The target is a SMODS and SLOG-associating 2TM effector domain-containing protein from Gammaproteobacteria.

Target sequence: MYQNRYWNQLKELKVHVFYLQNYAVQQQQYDQWINIFLAVTSSTSIAAWAVWKDYQFAWALIIAASQVITAVKPLLPYRKRMAALNSLGDEISKLSLSSERDWYFVAEGKWTEEEIHKRWSDLKEKSFAAERKCLSGIALPKNRSALEKAQEEADLYLESTYQ

Starting minibinder sequence: SKELKEEVSELLDTLMEILTPYSDNDEFIKSIVSALKKAPKDANEKDAKIGIKILKKLIKIFKNI

The two are predicted to dock like this:
Amino acid sequence: MYQNRYWNQLKELKVHVFYLQNYAVQQQQYDQWINIFLAVTSSTSIAAWAVWKDYQFAWALIIAASQVITAVKPLLPYRKRMAALNSLGDEISKLSLSSERDWYFVAEGKWTEEEIHKRWSDLKEKSFAAERKCLSGIALPKNRSALEKAQEEADLYLESTYQ
Amino acid sequence: SKELKEEVSELLDTLMEILTPYSDNDEFIKSIVSALKKAPKDANEKDAKIGIKILKKLIKIFKNI
Repeated sequence: MYQNRYWNQLKELKVHVFYLQNYAVQQQQYDQWINIFLAVTSSTSIAAWAVWKDYQFAWALIIAASQVITAVKPLLPYRKRMAALNSLGDEISKLSLSSERDWYFVAEGKWTEEEIHKRWSDLKEKSFAAERKCLSGIALPKNRSALEKAQEEADLYLESTYQ
Repeated sequence: SKELKEEVSELLDTLMEILTPYSDNDEFIKSIVSALKKAPKDANEKDAKIGIKILKKLIKIFKNI
């Protein structure tokens, strides 16, 4: 009973690690896409004028959108979210790795059920503390695609590692 | 045409609504929208249709964030 509960927590920690990684990558890609767009519109505005004279309205829209995005870019949530996701990801990764290390003692019967429960409680408490610390004041919407991918990745990892 | 200009105006209003919570300067955003609405009235239909596609893509990107 306590061994199975520990294993389920180990799985949840691994899913959480992949989820945070996938979410952070997605937020980084959004930030990079915006920066690429701004760089392209900034560097091609003169060249586009010379080559694309027939599309002056479309280019005016692109340049105006670029200026609006530049004005609001410091307020977009991606950088704050990436920082929080990376910080929490580091904390949860440490807990996940630690839980896998200690699985040996759980699976091989080297710990009593009381010791397994105590370790399970410690991991759960540390996980909760890490979330409160790292996500304080951050609006982090649920990311369904990142979670679905993380569940698949965790299943593959655990299946290949522990059979 | 009149229909394309109306669609551009609606899409610009939609984009501004998405971006407004992130702006400390509503007057600046209003100024840009006003300038875009006054963009060349002689734009051909091909140019306007490309502009609409660009606006729709930008709205989709920011709506998901």

All structures here are computed rather than measured, as is every judgment that a change strengthens, weakens or preserves binding.

Round 1 makes the change F62A, and predicted binding is worse than that of the starting design. Phe62, in the binder's third helix, rests against target Ile69. With alanine there, the binder cannot be placed reliably on the target. A methyl group probably leaves empty the hydrophobic space that the ring fills.

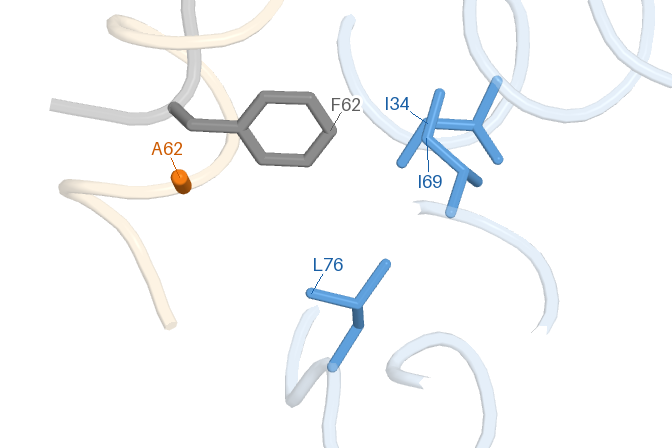
F62A near target Ile34, Ile69 and Leu76, with the old side chain gray, the new one orange and target residues blue. Each close-up shows one of several predicted models, with close polar atoms joined by dashes; the text goes by what most predictions agree on, which may be fewer bonds.

Round 2 tries L36K/D47N/I54V, which seems to hurt predicted binding. In the current lead, Leu36 of the second helix meets target Leu61 and Ala64. In the third helix, Ile54 meets target Ile62, while Asp47 lies against target Tyr55 and Phe57 and hydrogen-bonds to the backbone of Gln56, Phe57 and Ala58. The variant has no dependable bound structure. Adding charge to a nonpolar patch, neutralizing the aspartate and shortening the isoleucine could each contribute.

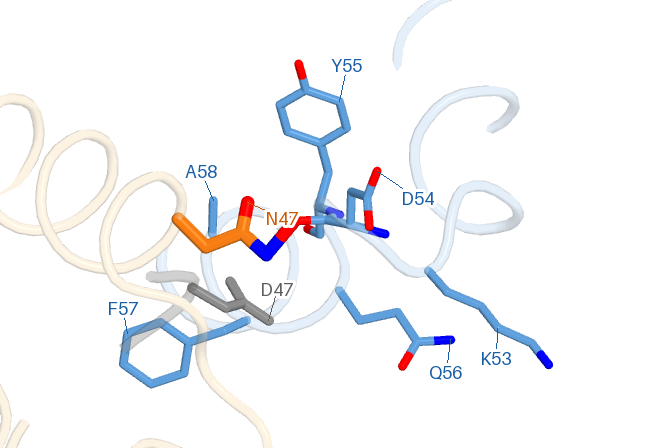
D47N beside the target stretch from Lys53 to Ala58.

For round 3, Y22V/S23W/D47Y, the computed verdict is reduced binding. Tyr22, in the binder's first helix, covers target Val72, Leu75 and Leu76, and the neighboring loop residue Ser23 grazes Val72 and Leu75. The variant's placement is uncertain. Valine has less reach than tyrosine, tryptophan adds bulk, and Tyr47 lacks the carboxylate suited to backbone bonding, but these effects cannot be separated.

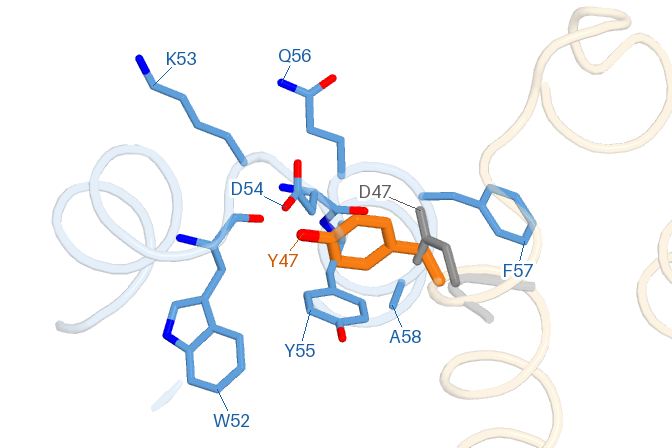
D47Y laid onto the earlier design's pose, near target Trp52 to Ala58.

In round 4, predicted binding after A48Y is on par with that of the current lead. Ala48, in the third helix, only brushes target Phe57, whereas tyrosine settles against it. Several binder residues already contact that ring, so further coverage may add little. The change is not kept.

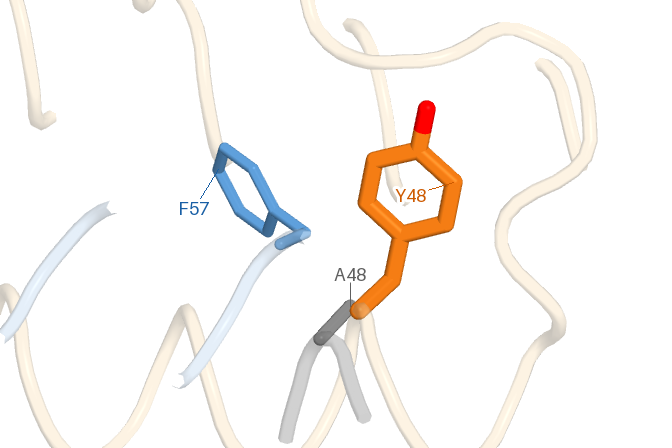
A48Y next to target Phe57.

Round 5 introduces L55K, which appears to weaken binding in the model. Leu55 of the third helix makes a hydrophobic contact with target Leu61, and the lysine variant finds no convincing position. The likely cost is bringing a charged group, which prefers water, against a nonpolar side chain.

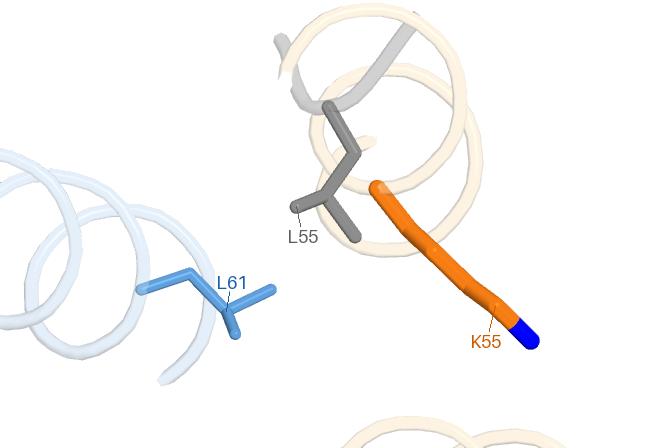
L55K next to target Leu61.

The prediction for round 6, I32L, is reduced binding. Ile32, in the second helix, fits against target Ala64 and Val68, and with leucine the bound arrangement becomes uncertain. The two residues are equally large and similarly hydrophobic but branch at different carbons, which suggests that shape matters here.

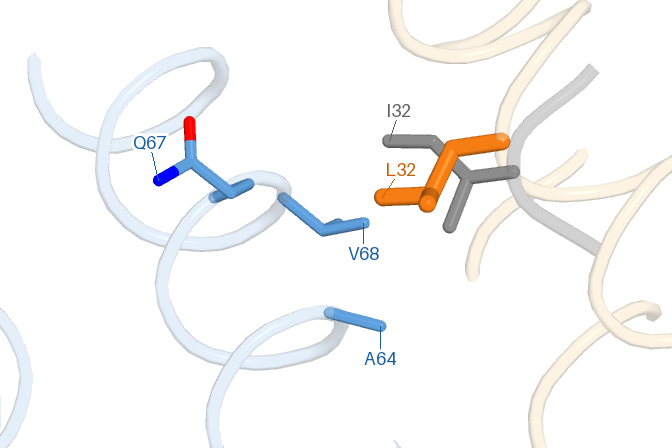
I32L near target Ala64, Gln67 and Val68.

Round 7 makes P40A, and predicted binding is better than that of the current lead. Pro40, in the second helix, has no lasting contact with the target, but alanine reaches Phe57. Binder Leu36 also gains target Ala60, while Tyr22 loosens from target Leu75 and Ile50 from target Ala58. Alanine restores a backbone NH and suits a helix, so it may let this segment seat more closely. This variant becomes the current lead.

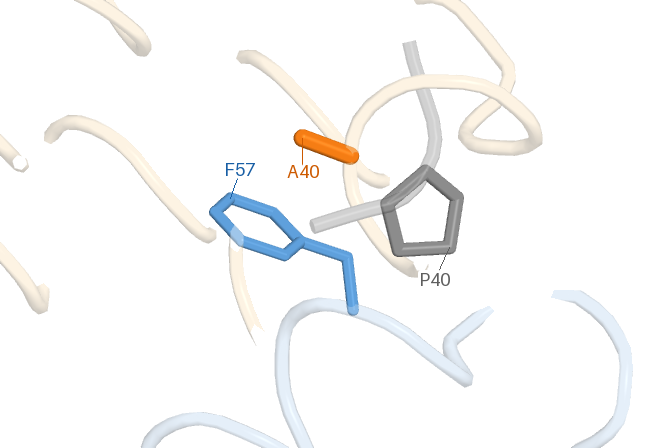
P40A next to target Phe57.

Round 8 tries Y22M/I29F, which seems to help predicted binding. Tyr22 by now only skims target Val72 and Leu75, and methionine does the same. In the second helix, Ile29 makes no consistent target contact, whereas Phe29 leans on target Val68. The larger ring is a plausible source of the gain, although neither change is tested alone. Both are carried forward.

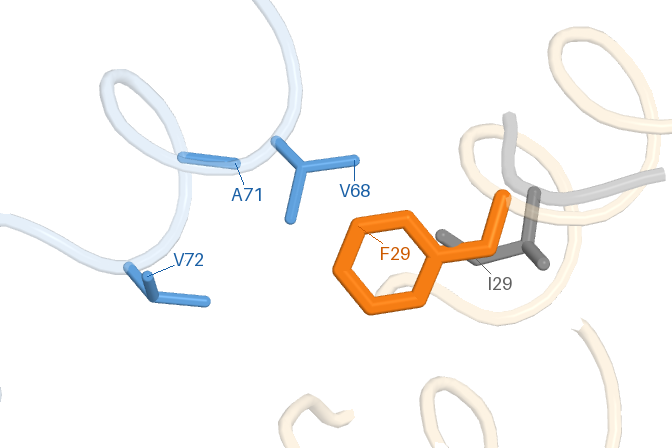
I29F near target Val68, Ala71 and Val72.

For round 9, L58K, the computed verdict is greatly reduced binding. Leu58, in the third helix, lies across target Leu61 and Ala65, and the lysine variant cannot be positioned with confidence. As at position 55, the charge probably finds nothing on this nonpolar surface to compensate for the water it must shed.

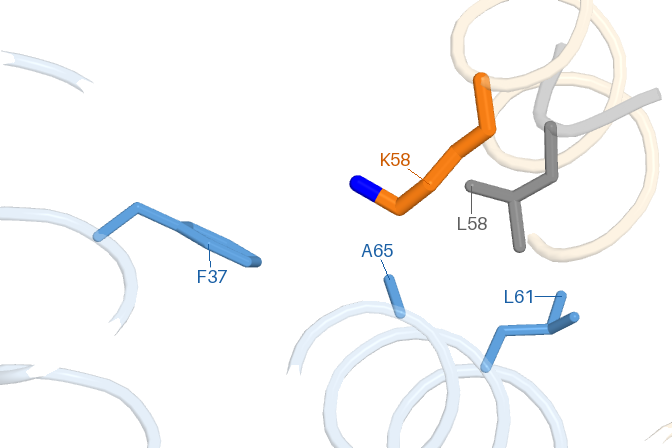
L58K near target Phe37, Leu61 and Ala65.

In round 10, predicted binding after L36Q roughly matches that of the current lead. Glutamine preserves the leucine's contacts with target Ala60, Leu61 and Ala64 and adds a hydrogen bond to the backbone of Leu61. Binder Ile50 regains target Ala58, but Ile32 loses Ala64, Leu58 loses Leu61 and Phe62 loses Ala65. The gains and losses apparently cancel, and the lead retains Leu36.

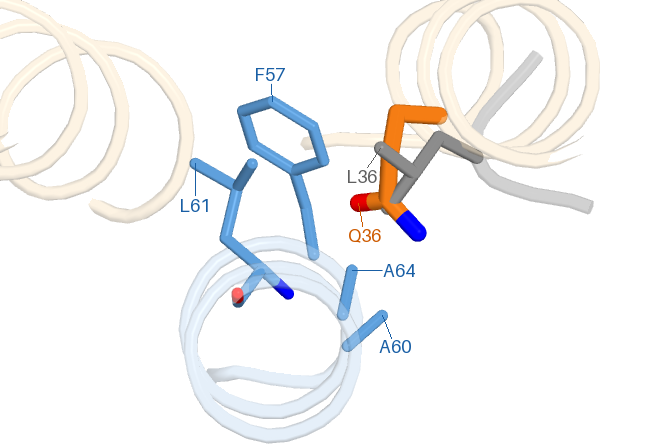
L36Q near target Phe57, Ala60, Leu61 and Ala64.

Round 11 tests F28Y/D47N, which looks harmful to predicted binding. Phe28, in the second helix, sits against target Gln67 and Ala71, but tyrosine only grazes Gln67. Asn47 stays beside target Tyr55 and Phe57 yet loses the aspartate's contact with Asp54 and its hydrogen bonds to the backbone of Gln56, Phe57 and Ala58. A neutral amide is probably a poorer partner than a carboxylate for successive backbone NH groups. Both sites lose contacts, so either could be responsible.

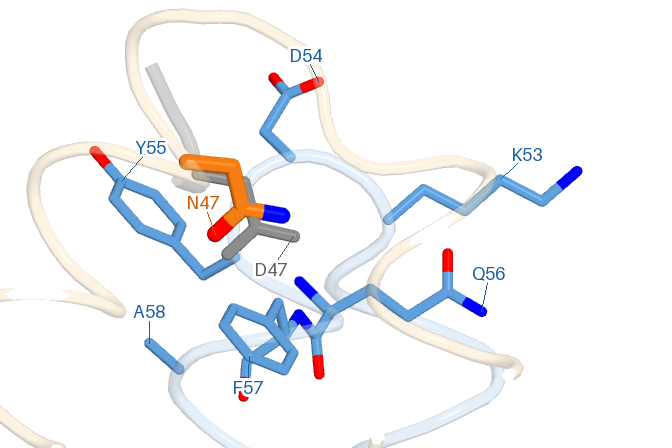
D47N beside target Lys53 to Ala58.

The prediction for round 12, L55R, is sharply reduced binding. Arginine replaces the leucine facing target Leu61, and no reliable complex emerges. Lysine and arginine have now each been unfavorable here as single changes, which supports the inference that this site needs a nonpolar side chain.

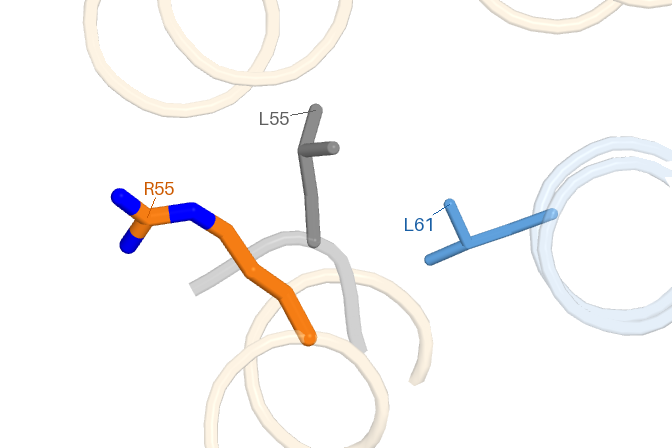
L55R next to target Leu61.

Round 13 makes D26K, and predicted binding is comparable to that of the current lead. Neither aspartate nor lysine at this position in the second helix holds a contact with the target, which probably explains why reversing the charge matters so little. The lead keeps Asp26.

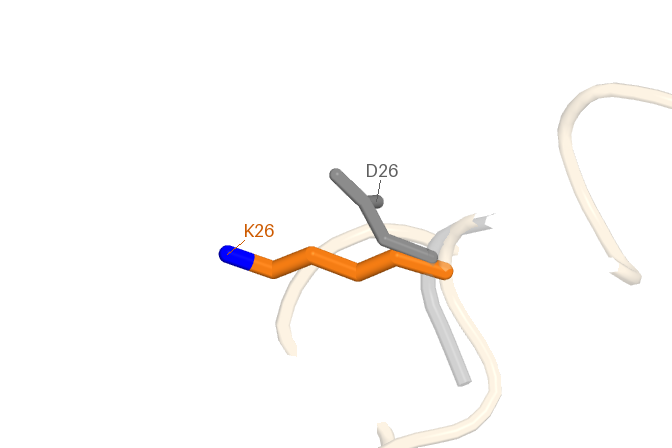
D26K, with no target residue close enough to be drawn.

Round 14 tries L36Y/D47E, which seems to hurt predicted binding severely. The lead's Leu36 contacts and Asp47 hydrogen bonds give way to an uncertain placement. Tyrosine may be too bulky for the space beside target Ala60, Leu61 and Ala64. Glutamate keeps the negative charge, but its extra methylene may carry the carboxylate past the backbone of target Gln56 to Ala58. The result does not distinguish these explanations.

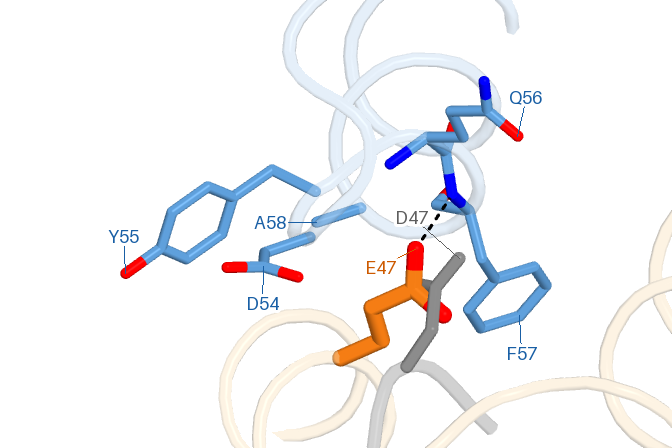
D47E beside target Asp54 to Ala58.

For round 15, L36Q/A39I/I61F, the computed verdict is improved binding. Gln36 keeps the leucine's contacts and hydrogen-bonds to the backbone of target Ala60 and Leu61. Nearby in the second helix, Ala39 meets target Phe57, and isoleucine extends that contact to Ala60. In the third helix, Ile61 has no regular target partner, whereas Phe61 reaches target Ile34 and Ile69.

The surrounding contacts shift as in round 10, and binder Ile65 also gains target Pro77. Because L36Q alone is neutral, the benefit probably depends on one or both larger hydrophobic residues, perhaps acting with the glutamine. All three changes enter the current lead.

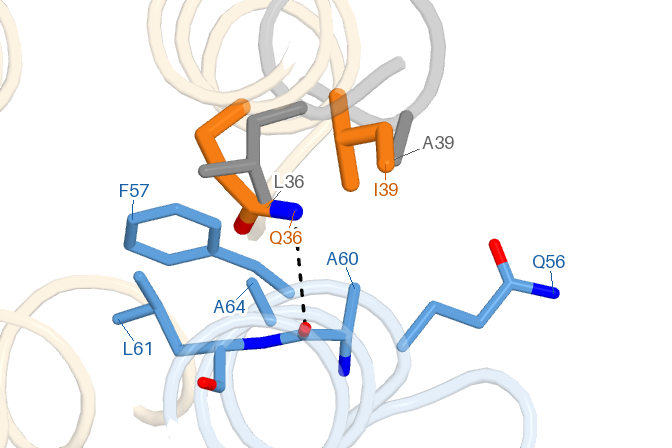
L36Q/A39I near target Gln56, Phe57, Ala60, Leu61 and Ala64.

In round 16, predicted binding after I65P is better than that of the current lead. Ile65, at the binder's C-terminus beyond the third helix, contacts target Leu76 and Pro77, while proline retains only Pro77. The contacts do not explain the gain, though proline may help by stiffening the chain's end. The change is kept.

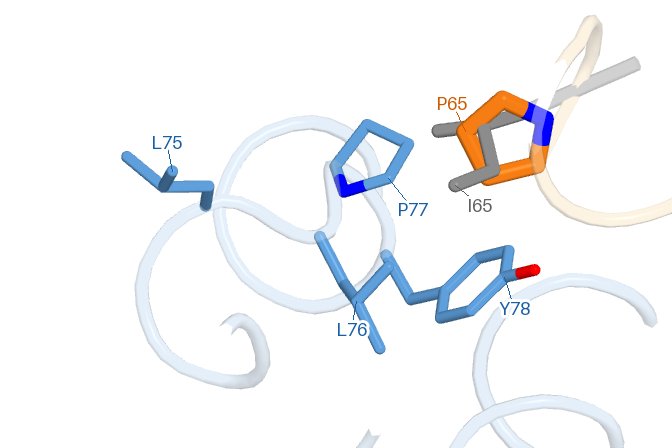
I65P near target Leu75, Leu76, Pro77 and Tyr78.

The best design overall carries Y22M/I29F/L36Q/A39I/P40A/I61F/I65P. Its interface is modelled with confidence, and its predicted binding is far better than that of the starting design.

Final sequence: SKELKEEVSELLDTLMEILTPMSDNDEFFKSIVSAQKKIAKDANEKDAKIGIKILKKLIKFFKNP

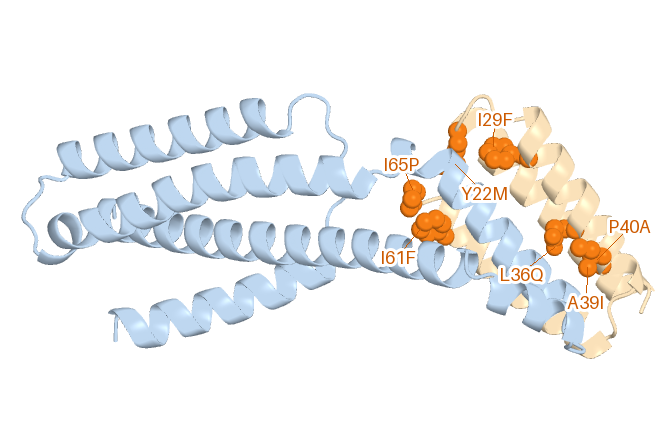
The final complex, with the target pale blue, the binder pale orange and side chains that differ from the start as orange spheres.

The predictions favor a binder that covers the target's largely nonpolar helical face, from Phe57 to Val72, with well-fitted hydrophobic side chains. Single changes support leucine at binder positions 55 and 58, facing target Leu61 and Ala65, isoleucine at 32 against Val68, and phenylalanine at 62 against Ile69. Alanine is preferred to proline at 40, beside target Phe57, and proline to isoleucine at 65, beside Pro77. Phe29, Ile39 and Phe61 extend the hydrophobic coverage, though each is supported only in combination.

The favored polar side chains pair with the target's backbone. Binder Asp47 bonds to target Gln56 through Ala58, and every variant replacing it is predicted to bind less well, albeit always alongside other changes. Position 36 accepts leucine or a glutamine that bonds to the backbone of target Ala60 and Leu61. The predictions argue against positive charge at 55 or 58, shrinking Phe62 and reshaping Ile32, and more tentatively against lysine or tyrosine at 36 and tyrosine at 28. An extra ring at 48 or a charge reversal at 26 brings no expected gain.